# Mutational analysis of a minibinder against a MucBP domain-containing protein

The starting design is an 86-residue helical minibinder directed at a MucBP domain-containing protein from Lactobacillales.

Target: MPAAVNGDVTVQYVDETGKKLSTDEKLTGKVGDPYISEQKEIEGYTFKEVQGNPTGTFTDQAQTITYVYTKLPVKGETVTVKYTGSLSTVVGR

Starting design: SLSLAERIAARRRARAIRRETLRFLKNNPAPKDPGGLSGFRQRIIDLVRRFVPPDLAENLVAFLERPDITAENMLRVLRFLLRYFQ

Computed backbone of the complex, before any changes:
């Protein structure tokens, strides 16, 4: 039998629709070894959440970590904000 | 789902972790020679155990205690704290 396959950890970087925004990172190690995945700075996007375990240990099962990002507003496009309360800054909404 | 009080406490903890990590980076420059690395590693471990929630802390400490740990990987832990606790 071939040697037992260690489960690699794949780190994906996607937008809210699941579209890949950057190249996957593959982490490798022995079963029981610790790992840390790294969040990326992606131009035009802001980090929203991570799915899966961003840190942990390798097992004999493949693991997937997904960093999800929200697209920032398109530059130069004006967004008209309607509200009924007191005036507040629209920057950063 | 978390109550309002629990969300507030979680945000305060995250801010405290980020603040202490930044303070650590200011006060603990990475050593210039290899002989300082074990001390630097231990100080990062102390930071993690003091401020980081236990389940995550154990994972980060296990990473820091690898025999092949490098200064670069020690800094990865500090970067992780800054980015994860926003």
């Amino acid at each position: 039998m071939p040697a037992a396959v260690n489960g690699d950890v794949t780190v994906q970087y996607v937008d809210e629709t699941g579209k890949k925004l950057s190249t996957d990172e593959k982490l490798t190690g022995k079963v029981g070894d610790p790992y840390i995945s790294e969040q990326k700075e992606i131009e035009g996007y802001t980090f929203k959440e991570v799915q899966g375990n961003p840190t942990g240990t390798f097992t004999d099962q493949a693991q997937t970590i997904t960093y999800v990002y929200t697209k920032l507003p398109v530059k130069g496009e004006t967004v008209t904000v309607k509200y009924t309360g007191s005036l507040s800054t629209v920057v950063g909404r | 789902s978390l109550s309002l009080a629990e969300r507030i406490a979680a945000r305060r903890r995250a801010r405290a972790i980020r603040r202490e990590t930044l303070r650590f980076l200011k006060n603990n420059p990475a050593p210039k020679d290899p002989g300082g690395l074990s001390g630097f590693r231990q100080r990062i471990i102390d930071l993690v155990r003091r401020f980081v929630p236990p389940d995550l802390a154990e994972n980060l400490v296990a990473f820091l205690e690898r025999p092949d740990i490098t200064a670069e990987n020690m800094l990865r832990v500090l970067r992780f704290l800054l980015r994860y606790f926003q």

The binder meets the target with helices 3 and 4. Its Leu60, Phe63 and Phe80 gather around target Ile36, while Ala62, Phe63 and Arg66 lie against Pro34. Binder Asn59 hydrogen-bonds to target Thr55, and Tyr84 rests on Pro54. Arg76 and Arg79 of the binder form salt bridges with target Glu38, and Arg83 forms one with Glu41.

All structures and effects here come from a structural model and, however plausible, remain untested predictions. Each trial is made on, and compared with, the current lead, which is initially the starting design.

## Trial 1: F63L

Binder Phe63, in helix 3, lies across target Pro34, Tyr35 and Ile36. F63L is predicted to destabilize the complex. The variant cannot be placed reliably on the target, so its contacts are unknown. Leucine may cover this stretch of strand less well than a flat ring does.

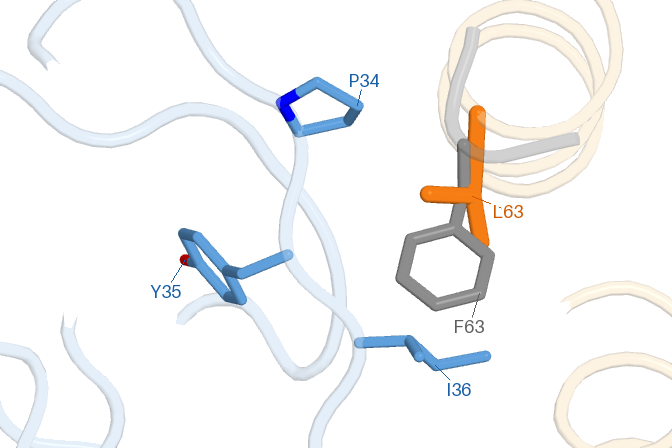
F63L beside target Pro34, Tyr35 and Ile36, with the old side chain gray, the new one orange and target residues blue. Each close-up shows one of several predicted models, with close polar atoms joined by dashes; some don't hold up in repeat predictions, and the text doesn't count them.

## Trial 2: R79W and Y84D

In helix 4 of the binder, Arg79 pairs with target Glu38 and Tyr84 contacts Pro54. Together, R79W and Y84D are predicted to destabilize the complex severely. No dependable binding geometry emerges. Losing a salt bridge and placing a charge beside proline could both be costly, but this trial cannot separate them.

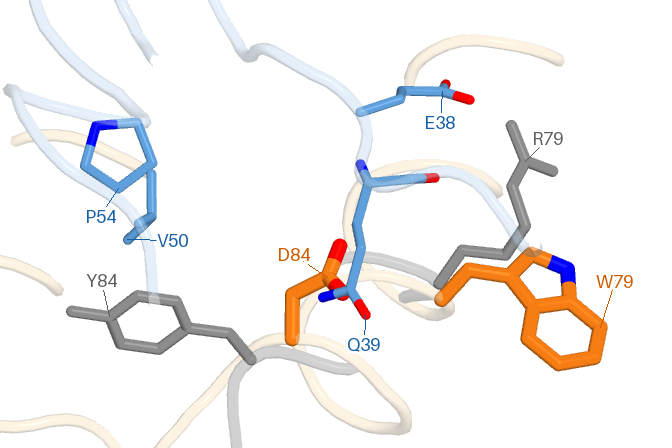
R79W and Y84D overlaid on the earlier design's pose, with target Glu38, Gln39, Val50 and Pro54.

## Trial 3: L56M

Binder Leu56, in helix 3, rests against target Thr55. L56M is predicted to stabilize the complex, and the variant becomes the current lead. Met56 only grazes Pro54 and Thr55. Its flexible, unbranched chain may fit more easily here, though such light contacts do not explain the gain.

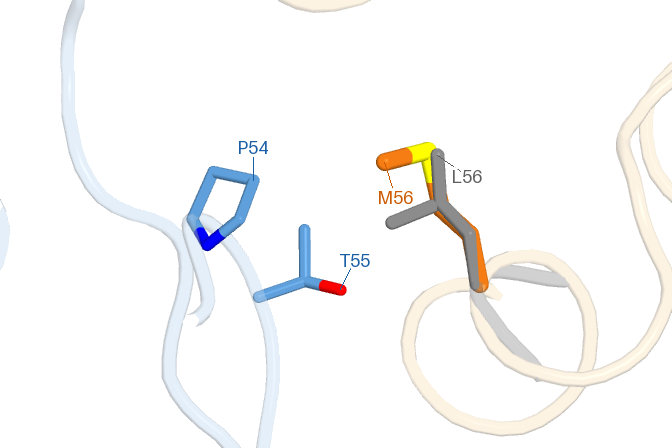
L56M near target Pro54 and Thr55, with the old binder overlaid on the new pose.

## Trial 4: A62N

Ala62, in the binder's helix 3, touches target Pro34. With A62N, predicted stability is essentially unchanged, and alanine is retained. Asn62 merely brushes the proline, suggesting that the site tolerates a small amide without offering it a partner.

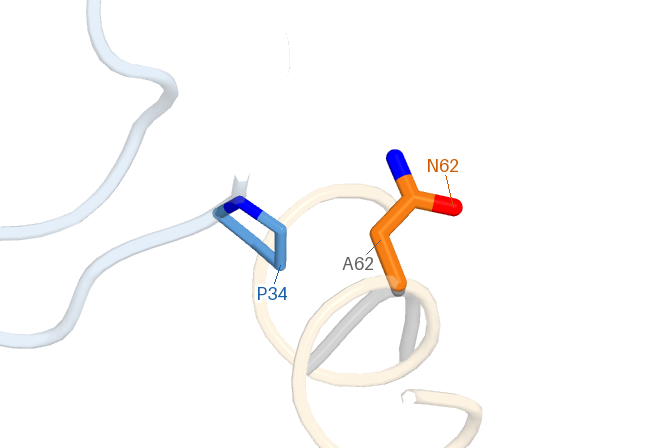
A62N beside target Pro34.

## Trial 5: R76N

From helix 4, binder Arg76 hydrogen-bonds to the backbone of target Ile36 and forms a salt bridge with Glu38. A large destabilization is predicted for R76N, and the variant's position on the target becomes uncertain. Asparagine is neutral and much shorter, so it probably cannot bridge the backbone and the carboxylate as arginine does.

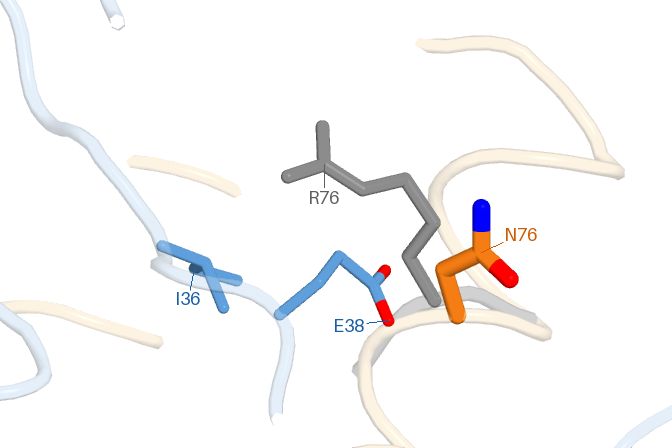
R76N overlaid on the earlier design's pose, with target Ile36 and Glu38.

## Trial 6: L25W and F63N

Binder Leu25, in helix 1, has no persistent contact with the target, whereas Phe63 spans Pro34, Tyr35 and Ile36. Combining L25W with F63N is predicted to destabilize the complex strongly. Trp25 also stays off the interface. Asn63 keeps Pro34 and Ile36 but loses Tyr35, and binder Asn59 no longer hydrogen-bonds to Thr55. A small polar group probably suits this nonpolar patch poorly, although the tryptophan could also disturb the binder's fold.

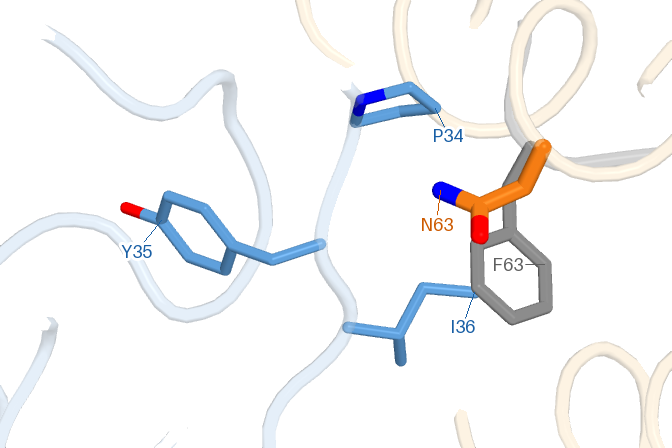
F63N with target Pro34, Tyr35 and Ile36.

## Trial 7: V77I

Binder Val77, in helix 4, makes only glancing contact with target Ile36. V77I is predicted to destabilize the complex. Ile77 sits more fully against Ile36, but binder Phe63 loses contact with target Tyr35. The extra carbon may crowd a cluster that is already well filled.

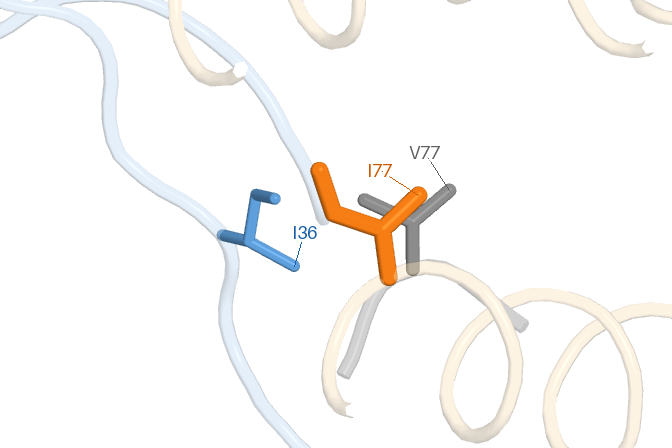
V77I beside target Ile36.

## Trial 8: F63M

F63M replaces the binder's ring over target Pro34, Tyr35 and Ile36 with a flexible thioether chain. The prediction is a destabilized complex. Met63 reaches the same residues, but the binder settles in a different position. Taken with the leucine result, this suggests that the ring's shape and rigidity matter beyond its hydrophobicity.

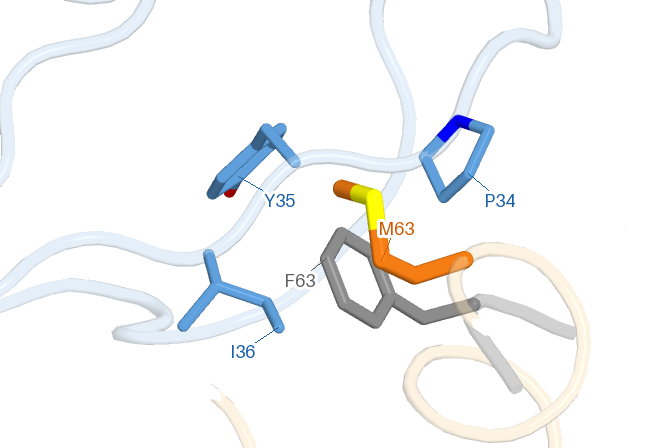
F63M with target Pro34, Tyr35 and Ile36.

## Trial 9: Y84W

In the current lead, binder Tyr84 lies against target Val50 and Pro54. Y84W is predicted to destabilize the complex substantially. Trp84 keeps these partners, yet the binder moves and its Asn59 loses contact with target Gly56. The indole may be too bulky to fit without displacing the rest of the interface.

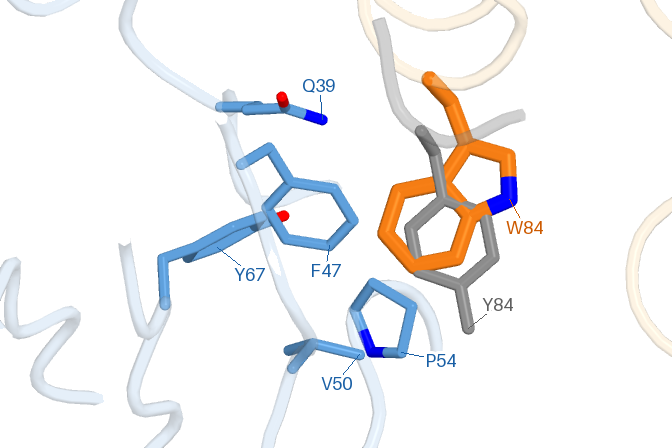
Y84W with target Gln39, Phe47, Val50, Pro54 and Tyr67.

## Trial 10: Q86W

Gln86, the binder's C-terminal residue, hydrogen-bonds to target Gln39. Q86W is predicted to destabilize the complex. Trp86 leans on target Phe47 instead, and an aromatic contact at a probably mobile chain end may not repay the lost hydrogen bond.

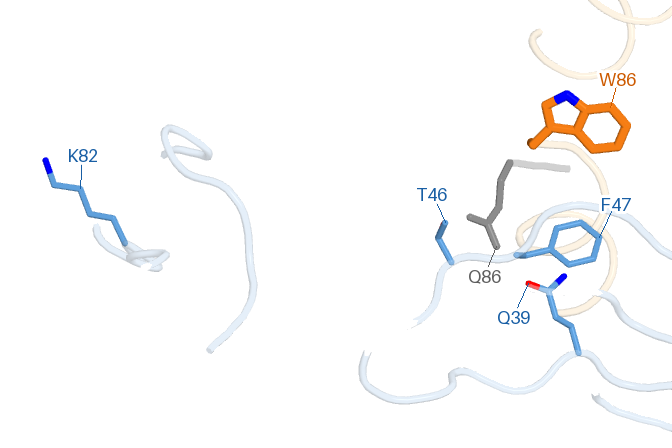
Q86W with target Gln39, Thr46, Phe47 and Lys82.

## Trial 11: F63R and Y84R

Binder Phe63 covers target Pro34 through Ile36, and Tyr84 contacts Val50 and Pro54. For F63R with Y84R, the model predicts severe destabilization and finds no convincing docked arrangement. Both mutations bring charge to largely nonpolar surfaces, where shedding water is probably costly, but their separate effects are unknown.

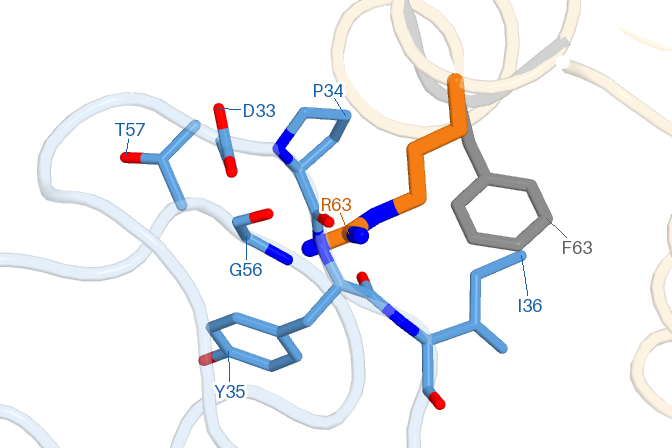
F63R overlaid on the earlier design's pose, with target Asp33, Pro34, Tyr35, Ile36, Gly56 and Thr57.

## Trial 12: L22V and M56I

Binder Leu22, in helix 1, makes no lasting target contact, and Met56 lightly touches Pro54 and Thr55. The pair L22V and M56I is predicted to destabilize the complex. Val22 remains off the interface, and Ile56 skims only Thr55. Both new residues are β-branched, which tends to disfavor helices, so either could be responsible.

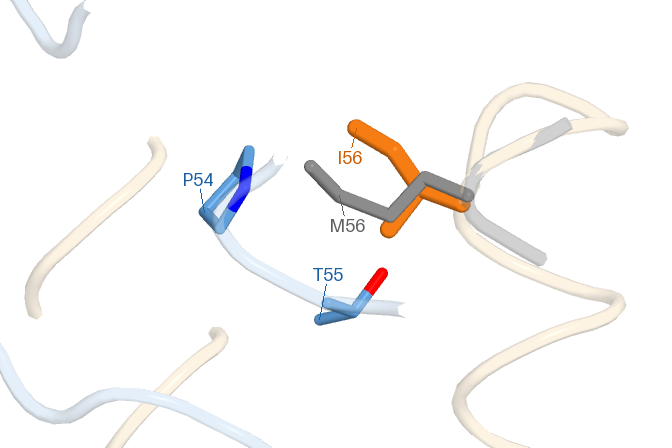
M56I near target Pro54 and Thr55.

## Trial 13: A62K and R66M

Binder Ala62 and Arg66, the latter in the loop after helix 3, both contact target Pro34. A62K with R66M is predicted to stabilize the complex, and both mutations enter the current lead. Lys62 keeps Pro34 and extends to Thr57, while Met66 stays against the proline. Long chains with nonpolar stems may enclose its ring better, though neither mutation can be credited alone.

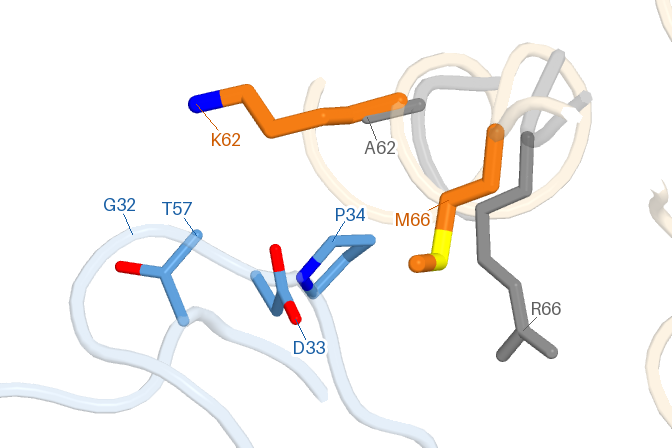
A62K and R66M with target Gly32, Asp33, Pro34 and Thr57.

## Trial 14: Y84D

Binder Tyr84 now contacts target Phe47, Val50 and Pro54. Y84D, this time alone, is predicted to destabilize the complex greatly. Asp84 finds no consistent partner, and the binder is repositioned. Its Asn59 loses hydrogen bonds to Thr55, and Arg83 loses one to the Gln39 backbone, while Ala30 and Leu75 meet target Val90 and Leu87, respectively. A carboxylate appears ill suited to the hydrophobic patch, which may also account for part of the loss in trial 2.

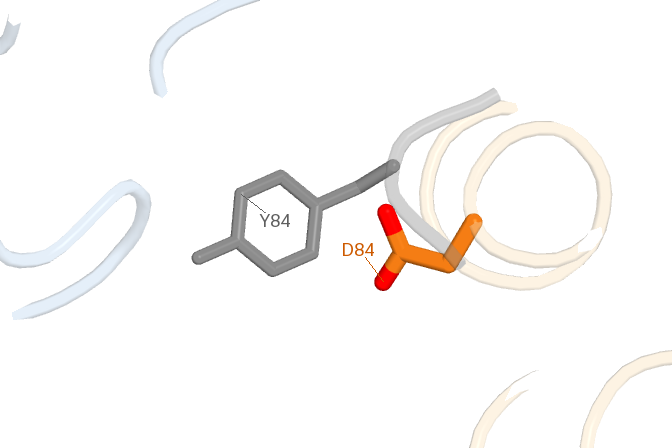
Y84D with the old binder overlaid on the new pose, where no target residue is close enough to be drawn.

## Trial 15: Y84I

Y84I substitutes a branched aliphatic group for the binder's ring against target Phe47, Val50 and Pro54. The mutation is predicted to stabilize the complex and joins the current lead. Ile84 contacts target Tyr67 instead, and binder Asn59 gives up its hydrogen bond to Thr55. Given the tryptophan and aspartate results, the site seems to prefer a compact nonpolar side chain.

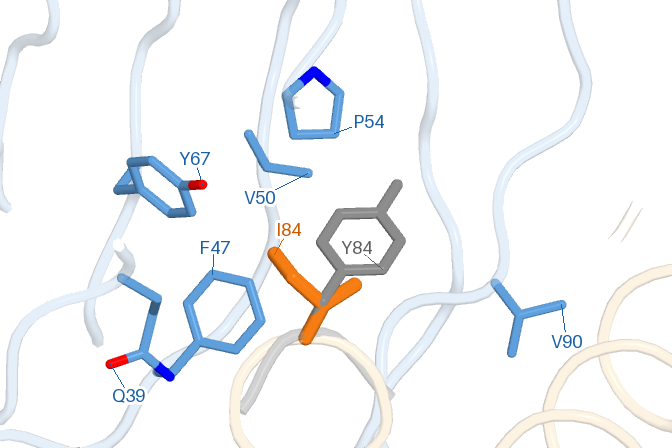
Y84I with target Gln39, Phe47, Val50, Pro54, Tyr67 and Val90, with the old binder overlaid on the new pose.

## Trial 16: R11M

Binder Arg11, in helix 1, has no regular partner on the target. R11M leaves predicted stability about the same and is not carried forward. Met11 likewise forms no lasting contact, consistent with a position outside the interface.

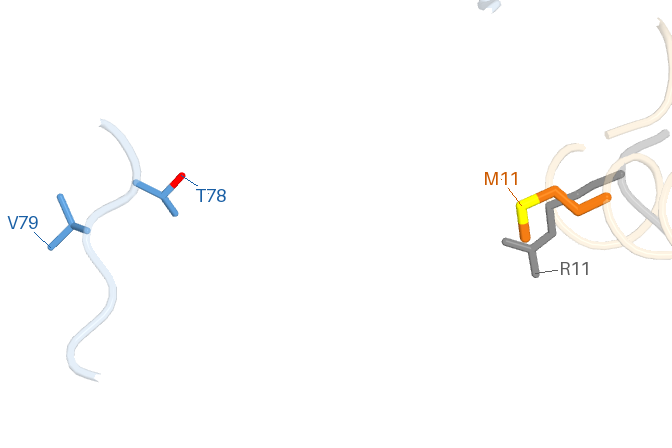
R11M with target Thr78 and Val79.

## Final design

The best design carries L56M, A62K, R66M and Y84I. Its complex is predicted to be far more stable than the starting one, and its interface is modelled with confidence.

Final design: SLSLAERIAARRRARAIRRETLRFLKNNPAPKDPGGLSGFRQRIIDLVRRFVPPDMAENLVKFLEMPDITAENMLRVLRFLLRIFQ

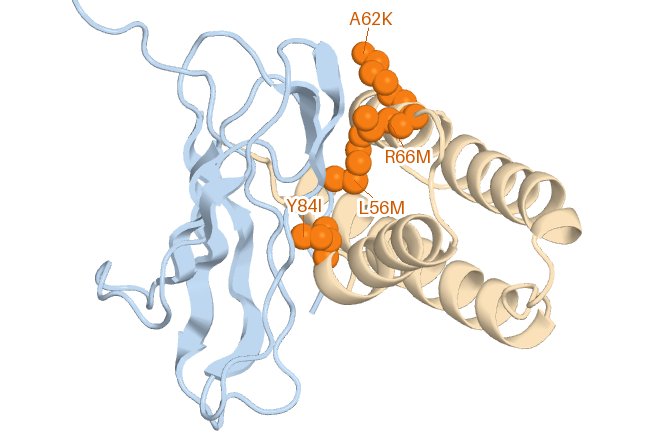
The final complex, with the target pale blue, the binder pale orange and side chains that differ from the start as orange spheres.

## What the target wants from a binder

The predictions favor a nonpolar cluster around target Ile36, formed by binder Leu60, Phe63, Val77 and Phe80. Phenylalanine is preferred to leucine or methionine at position 63, and valine to isoleucine at 77. Binder Lys62 and Met66 are favored as a pair beside target Pro34, and methionine is preferred to leucine at 56. Position 84 does best with a compact hydrophobic residue, isoleucine, against target Tyr67.

On the polar side, the predictions favor a long, positive side chain at binder position 76 that reaches both target Glu38 and the Ile36 backbone. Binder Arg79 also pairs with Glu38, and Arg83 hydrogen-bonds to Gln39, although neither is tested alone.

The changes to avoid, on these predictions, are shortening Arg76 to a neutral residue, placing charged or small polar groups at 63 or 84, and putting tryptophan at 84 or 86. An added contact is not favored for its own sake, since it can cost an existing one.